The starting design was an antibody Fv set against the GIY-YIG domain of UvrABC system protein C from Rickettsia conorii. Its CDR-H1 loop lay along a target strand and reached a neighbouring helix, which CDR-H3 also touched, while VL rested on a second helix.

Target sequence: ERSGVYRMFDVNKQVLYVGKAKNLKKRLTNYIKSNLDNKTLRMIANTCFLEYSITNSEVEALLLEAQLIKKFQPKFNI

Starting design: VH: QVQLQESGPGLVKPSQTLSLTCSFSGFSFDTPIFGIGWIRQPSGKGLEWLAHITGDDDKYYNPSLKSRLTISKDTSKNQVSLKITSVTAADTAVYFCAHMSPATHIFTYWGQGTLVTVSS VL: DIQMTQSTSSLSASVGDRVTITCRASQSIDNKLNWYQQKPGKAVKLLIYYTSFLQSGVPSRFSGSGSGTDYTLTISSLQQEDFATYFCQQGRSTPLTFGQGTKLEIK

A model of the two together, with the target as the first chain:
């Protein structure tokens, strides 16, 4: 329930997606309650691990998210 | 590598409680996007979803059996348990646990199953 | 509750044949249809999810299609190892339900 960045991984520990959230539980619950488009559905169906890092602020979460997207170029990030 | 393994009593007498355990590894089970479900198959018959539990402890039961089912997890042991009370011969089946996504209701990885026979 | 019907309980075919297995839902399931393969003595294996997406490690001879209430699993050229029972399952809503299964026997 704090600002941070999360990474979704497939069964082989490859990074599928990087996201940020002010409240990780709420963000993940929205995946369950929403009608998912095909891309998001495939992302969730392939996800076997989730890790997150708490940051001190929303600004730090935004910067870390951008850094990790650049580093990993995950399949499901635009 | 994702692995799930069911264990159970093999033989249970009518009216007793059937207890099943799913031991798992190779995936996270600490958030709402991950789930483990139980499915059973009587001999020569189809598959019946029984229940599933999410990583944040939400529980879903097949309403045709819900008064007899209890699903629970023990995160310290990487285990999910299912109990079925007041068993009859109709509860004789192979019981599977499976990794599933609560958001999509896809059962991605299954255990090999464990046979439970209800007989006096 | 959504009932899933596989009208054919058993099917015989030869190696190399094109095989189609059908599945019908009692109401629209919005493409939330999964296919599973079961062989004796082995864990159940996911083949196809969300109508047409192939699970990793599943041979490309397997494909799925359909919409609304009517869905199909196709094996384009049947192989010896495809002898199994195939189940459809709807993921639209709880209670989650499976078809009765179609047993594929090789002549």

All structures and outcomes here were computed rather than measured, and may not reflect real binding. Numbering is sequential along each chain, and binder residues are marked VH or VL.

VH Ser28 hydrogen-bonded to the target backbone at Cys48 and Leu50, with VH Phe27 and Phe34 packed against the same strand. VH Thr31, Pro32 and Ile33 gathered around target Leu28, while VL Tyr49, Tyr50 and Phe53 covered the helix bearing target Leu41 and Ala45.

The first candidate had leucine in place of VH Phe34, tyrosine in place of VL Lys32 and glutamine in place of VL Phe53. The old residues had, respectively, covered target Thr47 through Leu50, grazed Asn35, and leaned on Asn38 and Arg42. The predicted interaction lost strength against the starting design, which was retained. The leucine kept only target Cys48 and the glutamine only Arg42, although the tyrosine hydrogen-bonded to the Asn35 backbone. Lost aromatic packing probably outweighed that bond.

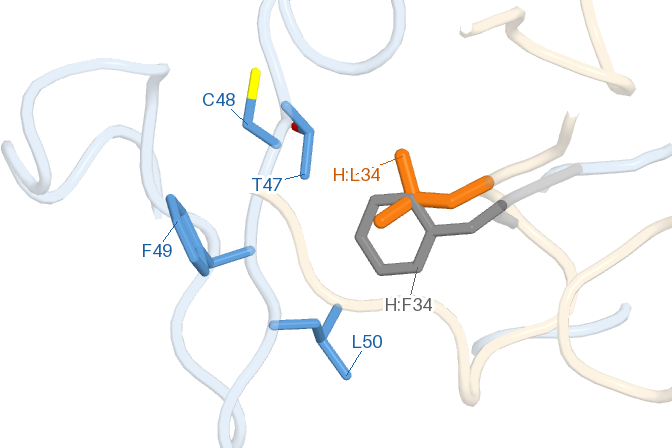
Leucine in place of VH Phe34 beside target Thr47 through Leu50, with the old side chain gray, the new one orange and target residues blue. Here and below, any dashes link polar atoms that lie close in one sampled model; the text counts only contacts that most of the models share.

Next came leucine in place of VH Thr104, which had only brushed target Leu36, Leu41 and Ile44. With this mutation, the binder was predicted to bind more tightly. The leucine settled against target Leu41, Ile44 and Ala45, suggesting that this nonpolar helix face preferred a larger, greasier partner. The mutation was carried forward.

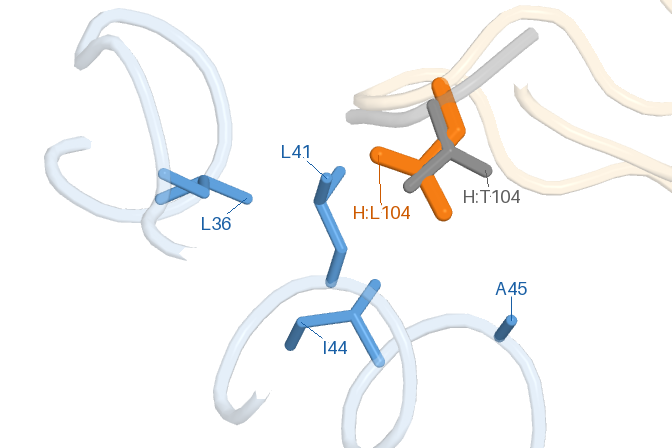
Leucine in place of VH Thr104, with target Leu36, Leu41, Ile44 and Ala45.

The following candidate put leucine in place of VH Pro32, which had rested on target Leu28 and Ile32. Binding was expected to stay level with the best design so far. Leucine kept those contacts and reached target Lys25, but touching that flexible side chain apparently added little. Proline stayed.

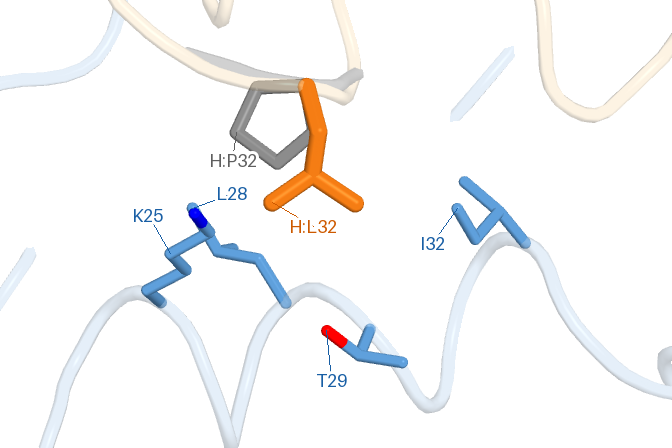
Leucine in place of VH Pro32, with target Lys25, Leu28, Thr29 and Ile32.

Another candidate combined threonine in place of VH Gly26, threonine in place of VH Ser28 and tyrosine in place of VH Asp56. The serine had hydrogen-bonded to the target strand, while the glycine had skimmed Cys48 and Phe49, and the aspartate Lys25. This binder was predicted to grip far worse and was dropped. VH Thr26 met target Phe49 and VH Tyr56 met target Lys25, but VH Thr28 held no stable contact. Losing the strand hydrogen bonds was the likeliest cause, though no single mutation could be blamed.

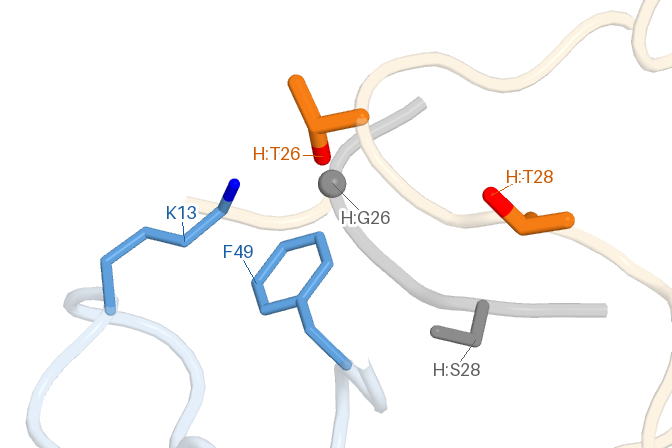
Threonines in place of VH Gly26 and Ser28 near target Lys13 and Phe49, with the old binder laid onto the new pose.

Leucine in place of VH Pro32 then returned, with alanine in place of VH Gly35 and tyrosine in place of VL Lys32. The proline had touched target Leu28 and Ile32, the glycine nothing consistently, and the lysine Asn35 only faintly. Predicted affinity went up, and all three mutations were kept. The leucine spanned target Lys25, Leu28, Thr29 and Ile32, the tyrosine grazed Ser34 and Asn35, and the alanine found no partner. Meanwhile VH Leu104 lost target Ile44 and Ala45. Since leucine alone had been neutral, its companions presumably contributed, but the contacts did not show how.

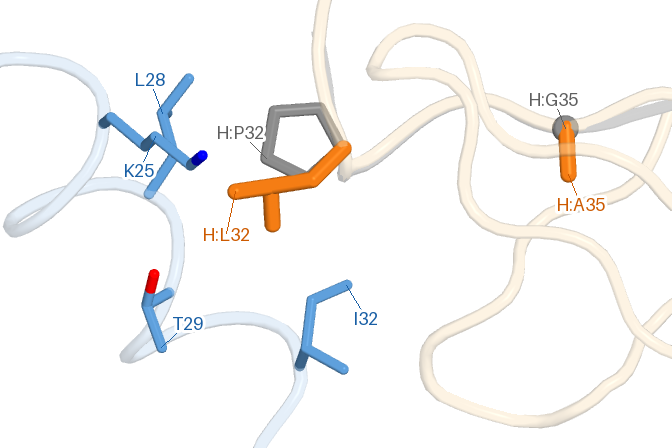
Leucine in place of VH Pro32 and alanine in place of VH Gly35, with target Lys25, Leu28, Thr29 and Ile32.

The next candidate carried tryptophan in place of VH Phe27, phenylalanine in place of VH Thr31 and leucine in place of VL Tyr49. These positions had contacted target Cys48, Leu28 and Ala45, respectively. Computed affinity fell sharply, and the mutations were discarded. Tryptophan lay against target Lys13, Phe49 and Glu51, phenylalanine reached Leu24, Leu28 and Leu50, and leucine kept Ala45. However, VH Ser28 lost its hydrogen bonds, perhaps because the added bulk pushed the loop out of register.

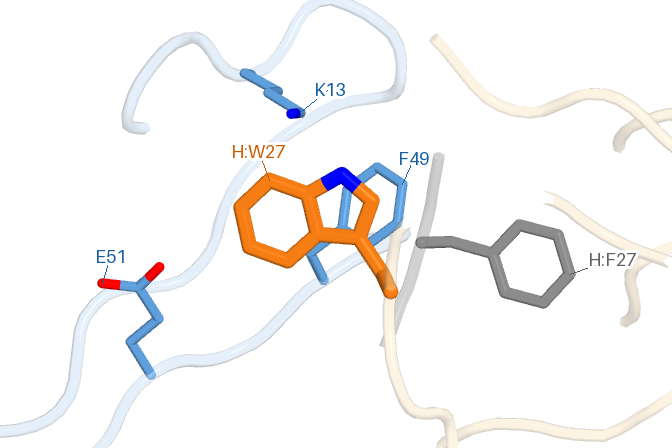
Tryptophan in place of VH Phe27 near target Lys13, Phe49 and Glu51, with the old binder laid onto the new pose.

Serine was then tried in place of VH Leu32, which had spanned target Lys25, Leu28, Thr29 and Ile32. The modelled interaction kept about the strength of the best design so far. Serine only skimmed the helix, implying that the leucine's packing was dispensable, or was offset as VH Thr31 and Tyr109 gained contacts with the strand. Leucine was retained.

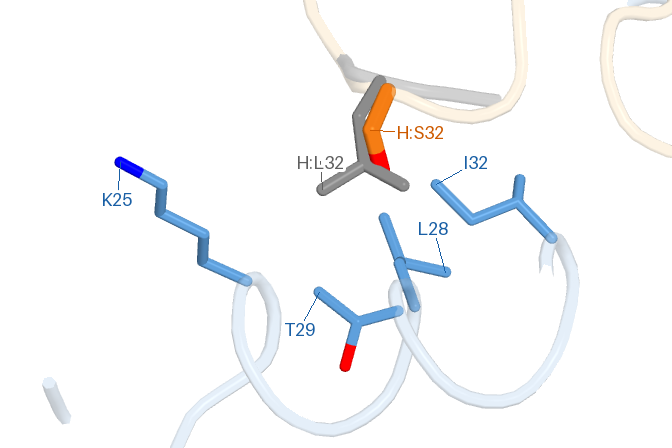
Serine in place of VH Leu32, with target Lys25, Leu28, Thr29 and Ile32.

A further candidate had tyrosine in place of VH Ser28, isoleucine in place of VH Leu32 and tyrosine in place of VH Leu104. The old residues had held the target strand, the helix around Leu28, and Leu41, respectively. With these mutations, the binder was predicted to bind far more loosely, so none was kept. VH Tyr28 preserved the backbone bond to target Cys48 but traded the Leu50 bond for one to Glu51. Isoleucine touched only target Leu28 and Ile32, while VH Tyr104 hydrogen-bonded to the target backbone at Asn35 and Leu36. Accommodating the rings may have disturbed existing packing, since VH Phe34 lost target Leu50 and VL Phe53 lost target Arg42.

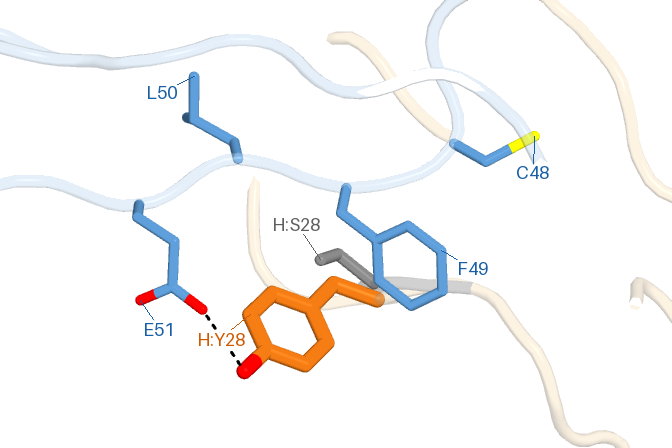
Tyrosine in place of VH Ser28, with target Cys48 through Glu51.

Proline in place of VH Leu32 was next combined with serine in place of VH Tyr60 and lysine in place of VH His105. Only the leucine had made lasting contact, on the helix around target Leu28. Binding was expected to decrease greatly, and the candidate was set aside. Proline touched just target Leu28, and the other new residues stayed clear. The contacts did not explain so large a loss, given that serine had been tolerated at VH position 32.

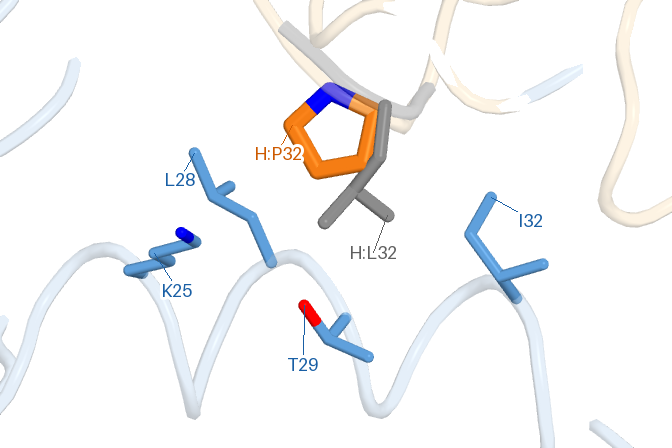
Proline in place of VH Leu32, with target Lys25, Leu28, Thr29 and Ile32.

Then came methionine in place of VH Thr31, methionine in place of VH Thr108 and leucine in place of VL Tyr50. The originals had, in turn, pressed on target Leu28, brushed Ala45 and covered Leu41. The predicted grip was far worse, and the candidate was rejected. It could not be placed reliably on the target, leaving the cause unknown.

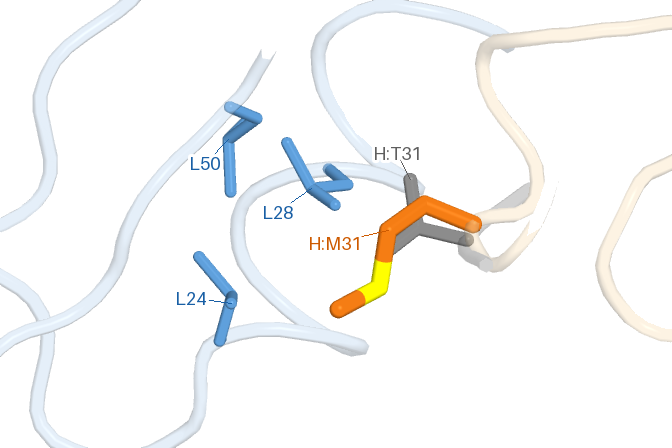
Methionine in place of VH Thr31, with target Leu24, Leu28 and Leu50.

The next mutation was valine in place of VH Phe27, which had packed against target Cys48. Predicted affinity went down, so phenylalanine stayed. Valine still touched Cys48, and VH Asp56 gained a salt bridge to target Lys25, but VH Ser28 lost its bond to target Leu50. The ring may therefore have helped hold the loop against the strand.

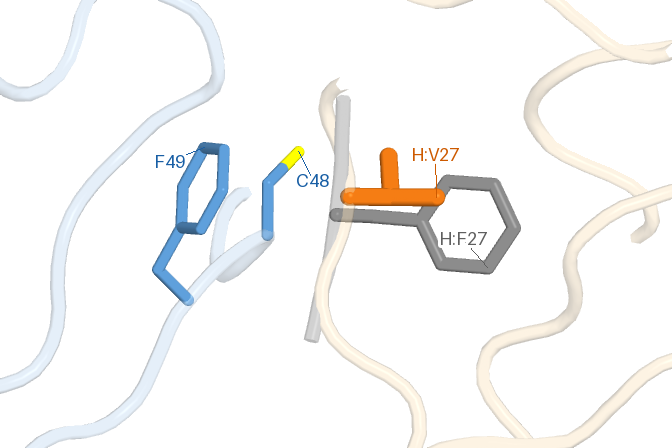
Valine in place of VH Phe27, with target Cys48 and Phe49.

Another candidate brought glutamate in place of VH Asp58, serine in place of VH Tyr60 and methionine in place of VH Ile106. Only the isoleucine had reached the target, lightly, at Ala45. Computed affinity rose, and all three mutations were carried forward. Methionine packed against target Ala45, as VH Leu104 once again did, while the glutamate and serine stayed clear. Better nonpolar coverage of this helix was a plausible reason, although methionine was never tested alone.

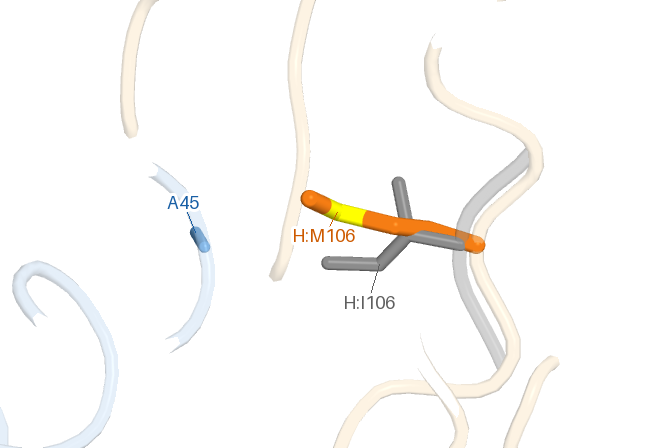
Methionine in place of VH Ile106, with target Ala45.

Phenylalanine in place of VH Gly26 was then joined by phenylalanine in place of VH Thr31 and asparagine in place of VL Tyr32. The threonine had rested on target Leu28, while the glycine had grazed Cys48 and Phe49, and the tyrosine Ser34 and Asn35. The predicted interaction lost much of its strength, and the mutations were dropped. No dependable pose emerged, so crowding of CDR-H1 remained only a guess.

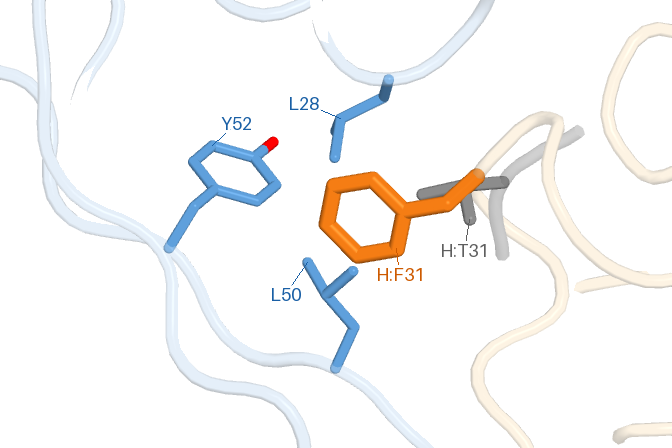
Phenylalanine in place of VH Thr31, with target Leu28, Leu50 and Tyr52.

Aspartate was tried in place of VH Leu32, which by then lay on target Lys25, Leu28 and Ile32. With this mutation, the binder was predicted to bind more loosely, and leucine stayed. Aspartate hydrogen-bonded to target Thr29 and touched Ile32. Because neutral serine had been tolerated, the penalty probably came from placing a charge against a partly nonpolar surface.

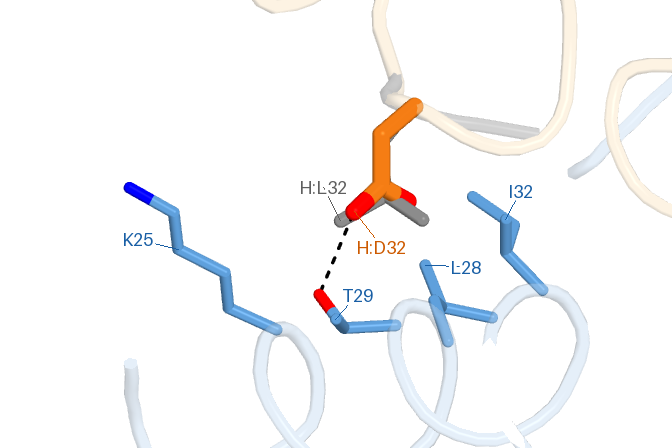
Aspartate in place of VH Leu32, with target Lys25, Leu28, Thr29 and Ile32.

The best design overall carried VH Leu32, Ala35, Glu58, Ser60, Leu104 and Met106, together with VL Tyr32. It was predicted to bind far better than the start, through a confidently modelled interface.

Final design: VH: QVQLQESGPGLVKPSQTLSLTCSFSGFSFDTLIFAIGWIRQPSGKGLEWLAHITGDDEKSYNPSLKSRLTISKDTSKNQVSLKITSVTAADTAVYFCAHMSPALHMFTYWGQGTLVTVSS VL: DIQMTQSTSSLSASVGDRVTITCRASQSIDNYLNWYQQKPGKAVKLLIYYTSFLQSGVPSRFSGSGSGTDYTLTISSLQQEDFATYFCQQGRSTPLTFGQGTKLEIK

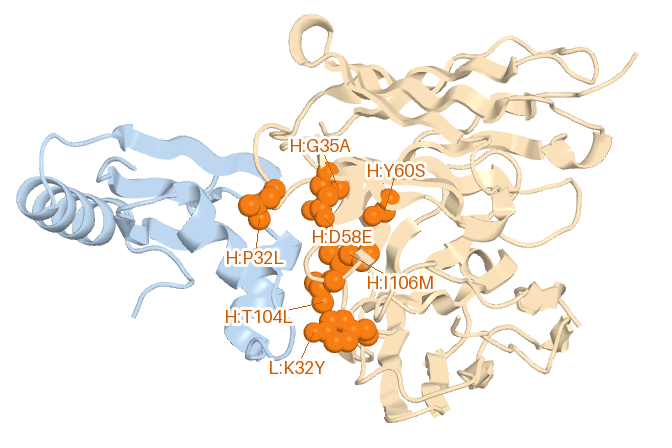
The final complex, with the target pale blue, the binder pale orange and side chains that differ from the start as orange spheres.

Taken together, the predictions favored a binder fastened to the target strand at Cys48 and Leu50 by a small serine at VH position 28, supported by VH Phe27 and Phe34. Over target Leu41 and Ala45 they favored nonpolar side chains, most clearly VH Leu104 and probably VH Met106, with the aromatic VL Tyr49, Tyr50 and Phe53 left in place. Near target Leu28, VH position 32 accepted leucine or serine, but aspartate was disfavored. Every candidate that enlarged VH position 26, 27, 28 or 31 fared far worse, though always alongside other mutations. The predictions thus argued against adding bulk there, and against trading the strand hydrogen bonds for new contacts elsewhere.